Substitutions in a minibinder against a Paenibacillus FeS cluster biogenesis protein

The target was an FeS cluster biogenesis domain-containing protein from Paenibacillus.

Target sequence: MKINVEPAVAQWYIDEMGLKHGDQLHIFVRLGGCGSVQPGMSLGITKEPSEAPRLKQVSEGIEFYMLEDQLWYLENKSLSLQFNEKEEGVGFYVS

Starting binder sequence: DEFEKFKKKIRSLNRKLVKFFKDVRDGKKKKLSKEPVDLMKEMIKAISEFKKNHKLPKSFSKFEYPSSDEEFEEVLKDFGLLDLYKEFIKNN

The two are predicted to dock like this:
Amino acid sequence: MKINVEPAVAQWYIDEMGLKHGDQLHIFVRLGGCGSVQPGMSLGITKEPSEAPRLKQVSEGIEFYMLEDQLWYLENKSLSLQFNEKEEGVGFYVS
Amino acid sequence: DEFEKFKKKIRSLNRKLVKFFKDVRDGKKKKLSKEPVDLMKEMIKAISEFKKNHKLPKSFSKFEYPSSDEEFEEVLKDFGLLDLYKEFIKNN
């Protein structure tokens, strides 16, 4: 179980949010939305530092993480963040 | 600033509600208590109050939280709790 972040995705977040080397993006479970894994829940992402136990991946100097107490959402699968330039958006994929 | 405070409040409410709905999914809770109902109402209230004086940014709107009774009823339905919710509000 791991987080995979394409470098193009990391760069998109750097530009969009004005991130600096060493900044942390918190991927979290939220109510609602069209979750592909769990009915009634989906994933959100926000800039938020944390030192709590977490699953993490550094991409382009940015740490993308999920807190350990929410890893149940992944059902022991991996999370991939992929950029689709045609749609100009980042997708969250659990597989 | 006011948007960051609002975001922190909504994320806190969301985290508590997600924990409750996870416990329901896992079979650890079978009843709808007052606390999750109050949290849902507080989330609706907080979003409504912020919108009175502010426009929500696109980034927040793209990942919209449930913000009405109808939207929360859809979440409750997804977890098999809609009938219990209706009974709860009838009796309280």
């Amino acid at each position: 179980m791991k987080i995979n972040v394409e470098p193009a995705v990391a760069q998109w977040y750097i530009d969009e949010m004005g991130l600096k080397h060493g900044d942390q993006l918190h991927i979290f479970v939220r109510l609602g939305g069209c979750g592909s894994v769990q009915p009634g829940m989906s994933l959100g992402i926000t800039k938020e530092p944390s030192e709590a136990p977490r699953l993490k991946q550094v991409s382009e100097g940015i740490e993308f993480y999920m807190l350990e107490d929410q890893l149940w959402y992944l059902e022991n699968k991996s999370l991939s963040l992929q950029f689709n330039e045609k749609e100009e958006g980042v997708g969250f994929y659990v597989s | 600033d006011e948007f960051e405070k609002f975001k922190k409040k909504i994320r806190s409410l969301n985290r508590k509600l997600v924990k409750f709905f996870k416990d329901v999914r896992d079979g650890k809770k079978k009843k709808l208590s007052k606390e999750p109902v109050d949290l849902m109402k507080e989330m609706i209230k907080a979003i409504s109050e912020f919108k009175k004086n502010h426009k929500l940014p696109k980034s927040f709107s793209k990942f919209e939280y449930p913000s009405s009774d109808e939207e929360f009823e859809e979440v409750l339905k997804d977890f098999g709790l809609l009938d219990l919710y209706k009974e709860f509000i009838k009796n309280n």

All structures and binding outcomes here were computed by a predictive model rather than measured.

Trial 1 applied p.Lys7Arg + p.Leu56Ile + p.Tyr65Asn + p.Asp78Thr to the starting binder. Lys7 had grazed target Thr46, Tyr65 had rested on target Phe28 and Asp78 on target Pro39 and Gly40, while Leu56 had no steady contact. The takeaway was that predicted binding improved, and the variant became the incumbent. Asn65 met target Arg30, hydrogen-bonding through its backbone, Arg7 also brushed target Glu48, and Thr78 kept the aspartate's partners. Binder Lys62 gained a salt bridge to target Glu16, and binder Phe63 reached target Tyr13 and Met17. Removing the bulky tyrosine may have let helix 3 settle, though no substitution was tested alone.

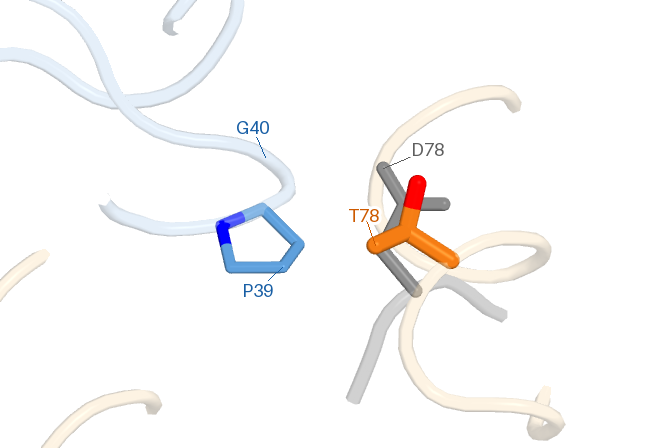
Position 78 in p.Asp78Thr, with the old side chain gray, the new one orange, and target Pro39 and Gly40 blue. The close-ups each come from a single predicted structure, whose polar contacts are dashed; only those that persist from model to model count as bonds in the text.

Trial 2 tested p.Asn14Arg + p.Phe21Asp + p.Phe63Trp + p.Glu64Tyr. Asn14 had hydrogen-bonded to the backbone of target Val29 and Leu31, and Phe21 had touched that leucine. Phe63 had nestled among target Trp12, Tyr13, Glu16, Met17 and Ile45, and Glu64 had met target Phe28 and Thr46. The model said the set greatly weakened the interface. No reliable pose emerged, perhaps because larger residues crowded close-fitting sites while a charge replaced a hydrophobic contact.

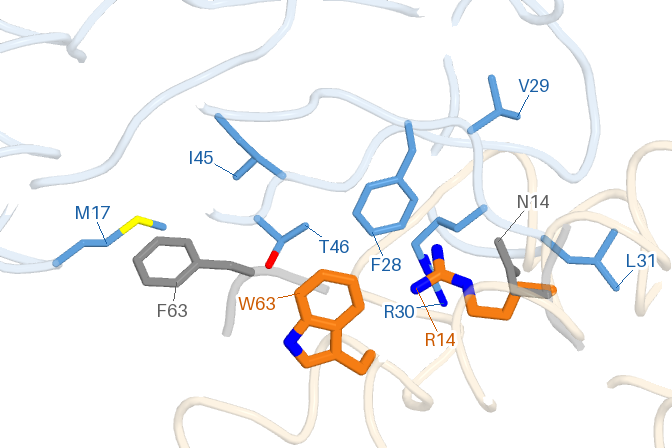
The p.Phe63Trp and p.Asn14Arg substitutions, overlaid on the incumbent's pose near target Met17, Val29, Leu31 and Ile45.

Trial 3 introduced p.Arg11Phe + p.Val18Leu + p.Thr78Leu. Arg11 had hydrogen-bonded to target His26, lain against target Phe28 and formed a salt bridge with target Glu48. Val18 had touched target Val29, Arg30, Leu31 and Trp72, and Thr78 target Pro39 and Gly40. The variant was predicted to associate far less readily than the incumbent. It could not be placed with confidence. Phenylalanine cannot supply arginine's polar bonds, and either leucine may have been too bulky.

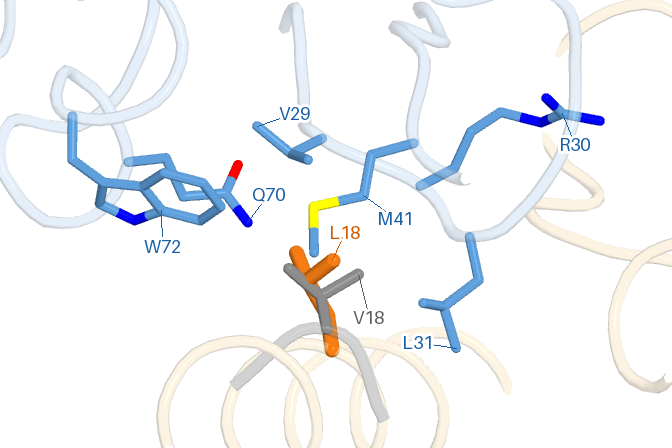
The p.Val18Leu substitution among target Val29, Leu31, Met41 and Trp72.

Trial 4 combined p.Phe21Asp + p.Lys22Leu + p.Phe63Leu + p.Glu64Asp. Phe21 had contacted target Leu31, Lys22 target Trp72, and Phe63 the patch around target Trp12 and Ile45, while Glu64 had hydrogen-bonded to target Thr46. With the incumbent as the baseline, computed affinity fell sharply. The binding mode was left uncertain. Losing both aromatic rings plausibly removed hydrophobic surface, and the shorter Asp64 may not have reached its partner.

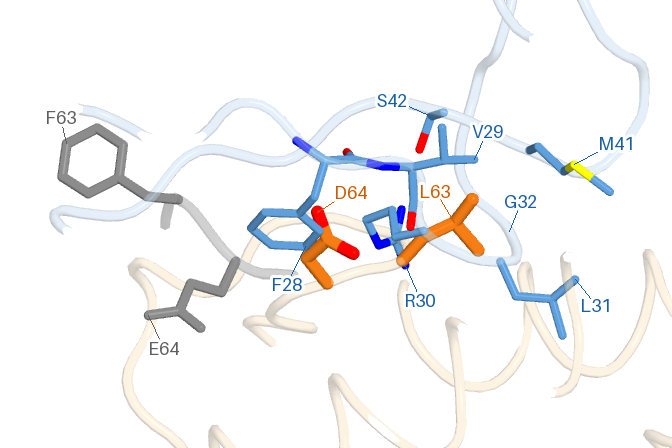
The p.Phe63Leu and p.Glu64Asp substitutions, overlaid on the incumbent's pose near target Phe28, Arg30 and Leu31.

Trial 5 made p.Arg11Asn + p.Arg25Pro + p.Lys62Ala + p.Glu64Tyr. Arg11 and Lys62 had paired with target Glu48 and Glu16 respectively, Arg25 had engaged target Gln38 and Trp72, and Glu64 target Phe28 and Thr46. In terms of predicted binding, the variant was far inferior to the incumbent. The pose shifted: Asn11 hydrogen-bonded to target Glu48 and the Ala62 backbone to target Arg30, Pro25 and Tyr64 lost contact, and binder Phe63 left target Trp12, Tyr13 and Met17. The missing salt bridges and a proline within helix 1 were both plausible causes.

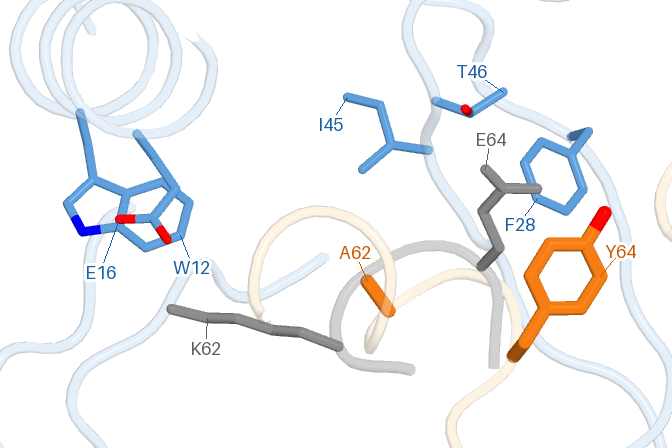
The p.Glu64Tyr and p.Lys62Ala substitutions beside target Trp12, Glu16, Phe28 and Thr46.

Trial 6 tested p.Arg11Lys + p.Val18Met + p.Glu64His + p.Ser67Glu. Arg11 and Glu64 had shared target Phe28, Val18 had sat by target Val29 and Trp72, and Ser67 had hydrogen-bonded to the backbone of target Leu31. The upshot was a large deterioration in predicted binding. Lys11 kept only the salt bridge to target Glu48, and Met18 reached target Met41 but left Trp72. His64 merely brushed target Arg30, Glu67 was unengaged, and binder Phe63 lost its backbone bond to target Ile45. Lysine apparently reproduced arginine's charge without its other interactions, though its share of the loss was unknown.

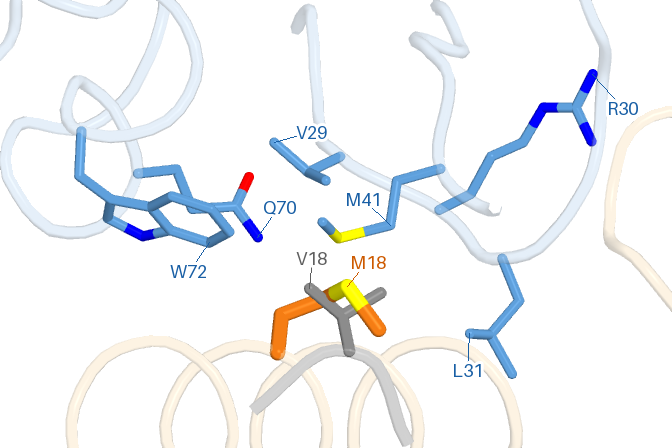
The p.Val18Met substitution among target Val29, Leu31, Met41 and Trp72.

Trial 7 introduced p.Asn14Tyr + p.Lys22Leu + p.Glu64Trp. Asn14 had bonded to the target backbone at Val29 and Leu31, Lys22 had lain on target Trp72, and Glu64 had met target Phe28 and Thr46. According to the model, the interface became much weaker. No dependable complex was obtained. Large aromatics probably fitted poorly where smaller polar groups had made hydrogen bonds.

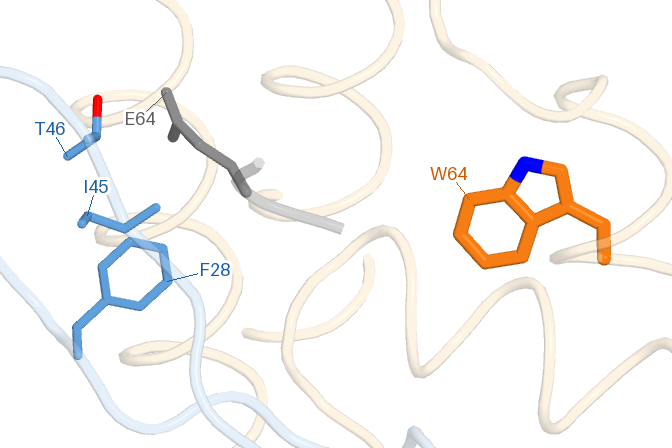
The p.Glu64Trp substitution, overlaid on the incumbent's pose near target Phe28, Ile45 and Thr46.

Trial 8 combined p.Lys41Leu + p.Glu70Lys + p.Phe88Lys, in binder helices 2, 4 and 5, at positions with no steady target contact. The variant was predicted to associate more readily than the incumbent and replaced it. The new residues also stayed off the target, but binder Met43 and Pro66 gained contact with target Leu31, and binder Phe79 with target Gly40. Binder Asn14 and Val18 left target Arg30, and Val18 also left target Leu31. The contacts offered no direct explanation, although the helices may have repacked.

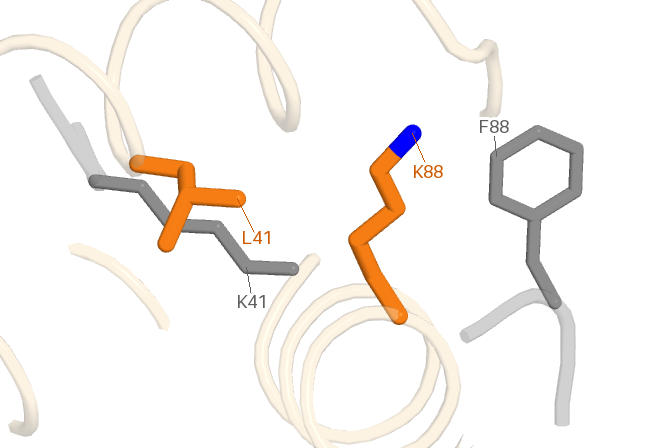
The p.Lys41Leu and p.Phe88Lys substitutions, with no target residue near enough to draw.

Trial 9 made p.Arg15Glu + p.Ser61Thr + p.Asn65Phe + p.Pro66Gln. Arg15 had formed a salt bridge with target Asp69, Ser61 and Asn65 had grazed target Arg30, and Pro66 had touched target Leu31. Against the incumbent baseline, computed affinity stayed about level, and the set was not kept. Glu15 and Thr61 made no lasting contact, while Phe65 leaned on target Arg30 and Gln66 brushed it. Binder Arg7 gained a salt bridge to target Glu48. The bridge at binder position 15 therefore seemed dispensable, or at least replaceable.

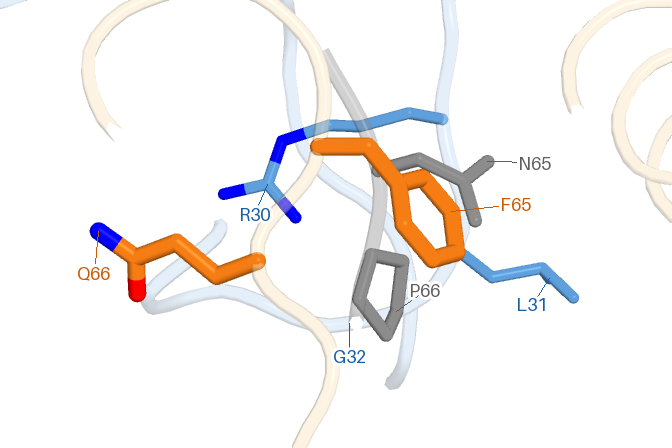
The p.Pro66Gln and p.Asn65Phe substitutions beside target Arg30, Leu31 and Gly32.

Trial 10 tested p.Asn65Ile + p.Glu71Ser + p.Thr78Glu. Asn65 had skimmed target Arg30, Glu71 had no steady partner in this incumbent, and Thr78 had rested on target Pro39 and Gly40. For binding the target, the variant was expected to be far inferior. The Ile65 backbone hydrogen-bonded to target Arg30, and Glu78 to the backbone of target Gly40, while binder Met43 left target Leu31. These changes did not readily explain so large a loss, though partly burying a charge at position 78 may have been costly.

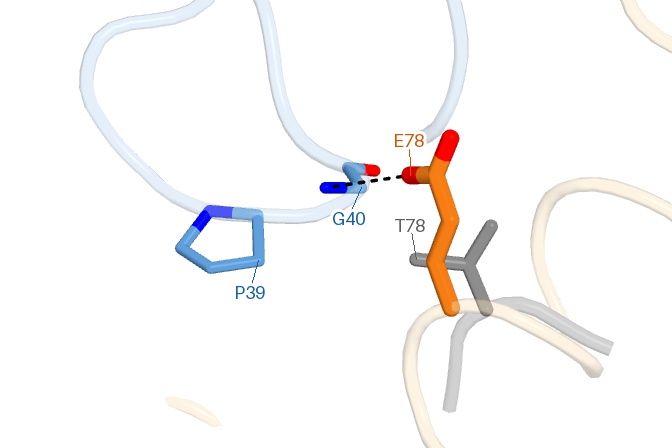
The p.Thr78Glu substitution beside target Pro39 and Gly40.

Trial 11 introduced p.Arg7Asn + p.Asn14Ile + p.Glu64Met + p.Val75Phe. Arg7 had grazed target Thr46 and Glu64 had hydrogen-bonded to it. Asn14 had bonded to the target backbone, and Val75 had touched target Leu31. The takeaway was that predicted binding deteriorated severely. The model found no convincing placement. Isoleucine and methionine could not have replaced those hydrogen bonds, and Phe75 may have crowded the target leucine.

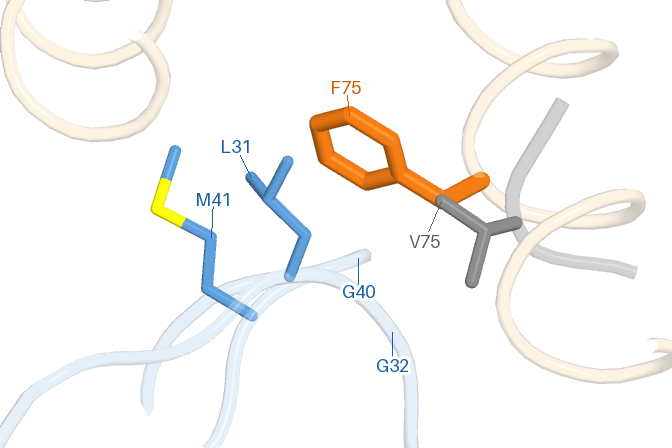
The p.Val75Phe substitution near target Leu31, Gly32, Gly40 and Met41.

Trial 12 combined p.Lys22Trp + p.Ser61Trp + p.Glu64Trp + p.Pro66Tyr. Lys22 had contacted target Trp72, Glu64 target Phe28 and Thr46, and Pro66 target Leu31, while Ser61 had brushed target Arg30. The model indicated a greatly weakened interface. Trp22 and Tyr66 kept the old partners, Trp61 found none, and Trp64 retained target Phe28 but lost the bond to Thr46. Binder Val18, Arg25 and Met43 parted from target Met41, Trp72 and Leu31 respectively, suggesting that the added bulk displaced existing packing.

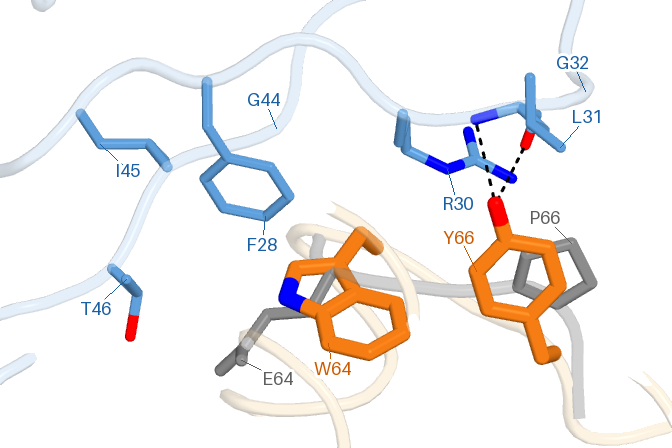
The p.Glu64Trp and p.Pro66Tyr substitutions near target Phe28, Leu31 and Thr46.

Trial 13 made p.Phe21Met + p.Phe63Ile + p.Pro66Lys + p.Thr78Val. Phe21 had touched target Met41, Pro66 target Leu31, and Thr78 target Pro39 and Gly40. Phe63 had lain against target Trp12 and Ile45, pairing backbones with the latter. The variant was predicted to associate much less readily. Met21 kept its partner, Val78 disengaged, and Lys66 hydrogen-bonded to target Arg30 and Val90. Ile63 touched target Trp12 and Met17 without the backbone pairing, and binder Arg11 and Glu64 left target Phe28. Helix 3 had possibly slipped along the target's strand.

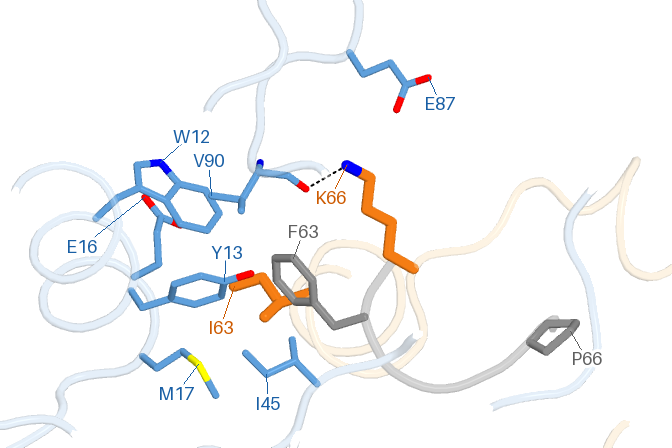
The p.Phe63Ile and p.Pro66Lys substitutions near target Trp12, Met17, Ile45 and Val90, with the old binder overlaid on the new pose.

Trial 14 tested p.Val18Lys + p.Phe21Ile + p.Met40Leu + p.Phe63Glu. Val18 had fitted among target Val29, Met41 and Trp72, with Phe21 on the same methionine. Met40 had grazed target Leu31, and Phe63 had covered target Trp12 and Ile45. Relative to the incumbent, computed affinity dropped steeply. No trustworthy pose resulted, probably because charges had entered hydrophobic sites.

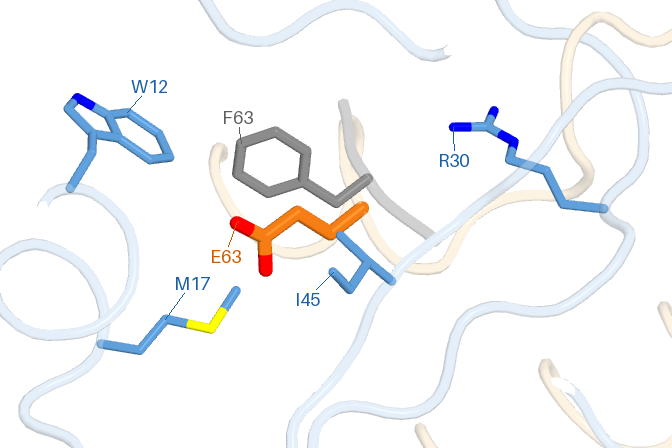
The p.Phe63Glu substitution, overlaid on the incumbent's pose near target Trp12, Met17 and Ile45.

Trial 15 introduced p.Arg11Tyr + p.Asn14Met + p.Glu64Trp. Arg11 had bonded to target His26 and Glu48, Asn14 to the target backbone, and Glu64 to target Thr46. In terms of modelled binding, the variant fell far below the incumbent. It adopted a different pose, with Tyr11 at target Asp69 and Gln70, Met14 among target Val29, Met41 and Trp72, and Trp64 unengaged. Met14 had taken the site of binder Val18, suggesting that the polar bonds had kept helix 1 in register.

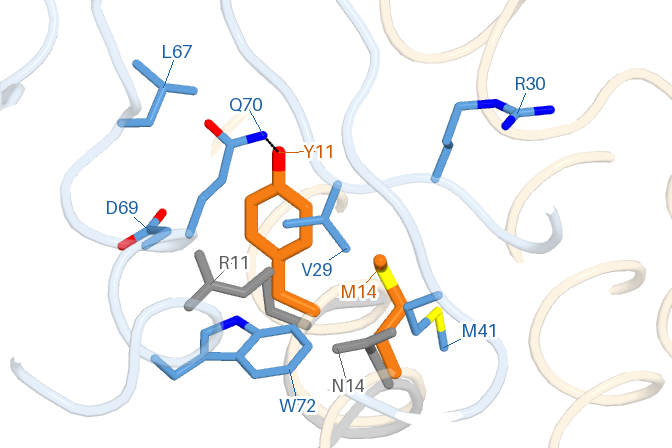
The p.Arg11Tyr and p.Asn14Met substitutions near target Val29, Met41, Gln70 and Trp72, with the old binder overlaid on the new pose.

Trial 16 combined p.Asn14Asp + p.Val18Gln + p.Lys22Arg + p.Glu64Ile. Asn14 had bonded to the backbone of target Val29 and Leu31, Val18 and Lys22 had shared target Trp72, and Glu64 had met target Phe28 and Thr46. The upshot was far poorer predicted binding. The pose was unresolved. Aspartate matches asparagine's size but lacks its hydrogen-bond donor, which may have mattered, as may the polar glutamine in a hydrophobic site.

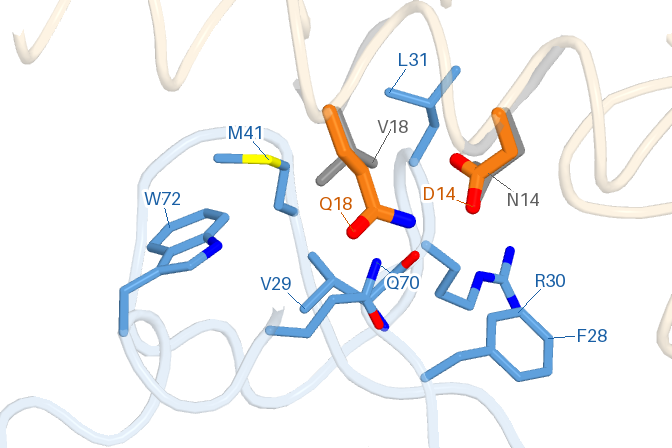
The p.Asn14Asp and p.Val18Gln substitutions, overlaid on the incumbent's pose near target Val29, Leu31, Met41 and Trp72.

Trial 17 made p.Phe21Ala + p.Lys22Glu + p.Arg25Tyr + p.Ser61Phe. Phe21 had touched target Met41, Lys22 and Arg25 had lain against target Trp72, and Ser61 had skimmed target Arg30. The model said the interface weakened greatly. Ala21, Glu22 and Phe61 kept the old partners, Tyr25 moved to target Gln38, and binder Val75 left target Leu31. Alanine presumably buried less surface, and removing positive charge near the target's Trp72 ring and acidic Glu75 may have added to the loss.

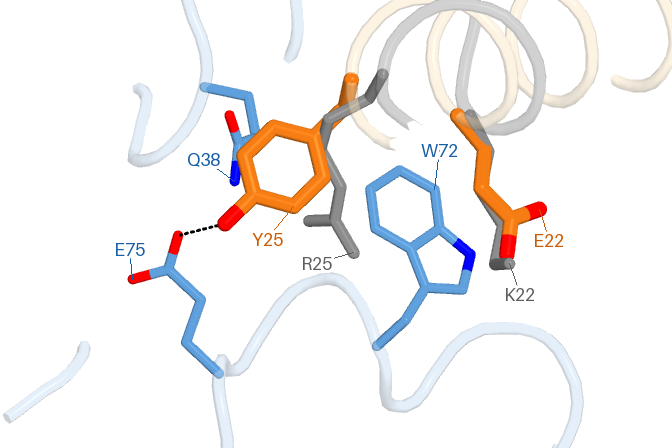
The p.Arg25Tyr and p.Lys22Glu substitutions near target Gln38, Trp72 and Glu75.

Trial 18 tested p.Arg11Tyr + p.Glu64Ile + p.Asn65Asp. Arg11 had engaged target His26, Phe28 and Glu48, Glu64 had met target Phe28 and Thr46, and Asn65 had grazed target Arg30. With the incumbent as the baseline, predicted affinity was lower. Tyr11 kept target His26 and Phe28 but not the salt bridge, Ile64 only brushed target Arg30, and Asp65 was unengaged. Binder Phe63 lost its backbone pairing. Binder Arg7 took over target Glu48, perhaps softening the loss.

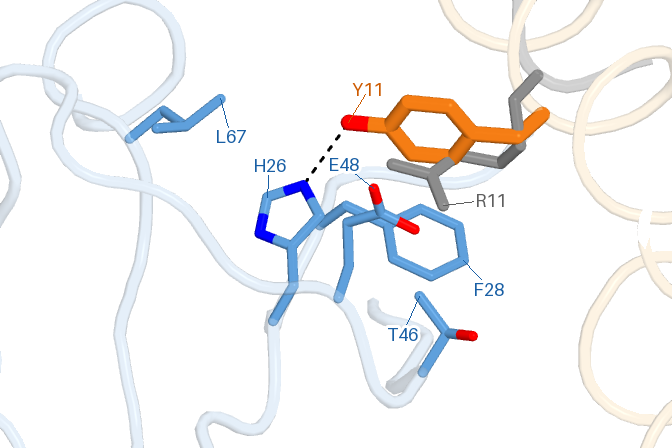
The p.Arg11Tyr substitution near target His26, Phe28 and Glu48.

The best design was the trial 8 variant, carrying p.Lys7Arg + p.Lys41Leu + p.Leu56Ile + p.Tyr65Asn + p.Glu70Lys + p.Asp78Thr + p.Phe88Lys. It was predicted to bind far better than the start, with a confidently modelled interface.

Final binder sequence: DEFEKFRKKIRSLNRKLVKFFKDVRDGKKKKLSKEPVDLMLEMIKAISEFKKNHKIPKSFSKFENPSSDKEFEEVLKTFGLLDLYKEKIKNN

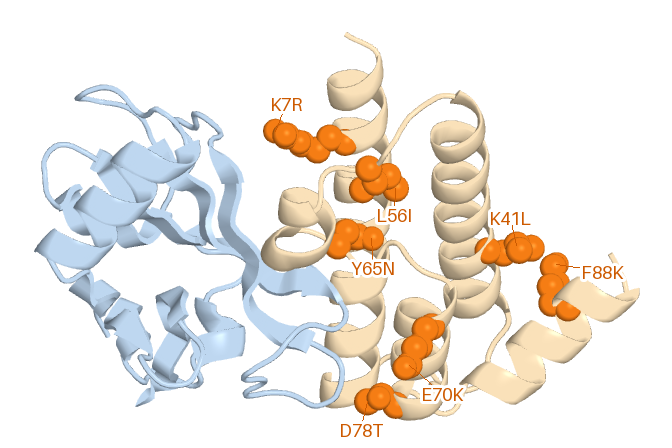
The final complex, with the target pale blue, the binder pale orange and side chains differing from the start as orange spheres.

The predictions favored keeping the core contacts of binder helices 1 and 3, although grouped substitutions made each preference an inference. In helix 1, that meant arginine at 11 for target His26, Phe28 and Glu48, and asparagine at 14 for the target backbone. It also meant a compact valine at 18 among target Val29, Met41 and Trp72, a large hydrophobic residue at 21, and long cationic side chains at 22 and 25 beside target Trp72. In helix 3, phenylalanine at 63 suited target Trp12 and Ile45, and glutamate at 64 suited target Phe28 and Thr46. Around this core, binder Leu17, Met43, Pro66 and Val75 enclosed target Leu31, and binder Thr78 and Phe79 met the target loop at Gly40.

Predicted gains came from sets of substitutions at the rim or away from the interface, and binder positions 15, 61, 65 and 66 tolerated a joint change. The predictions disfavored sets that put charges in the hydrophobic sites, crowded the interface with aromatics, placed proline in helix 1, or removed the polar bonds at binder positions 11, 14 and 64.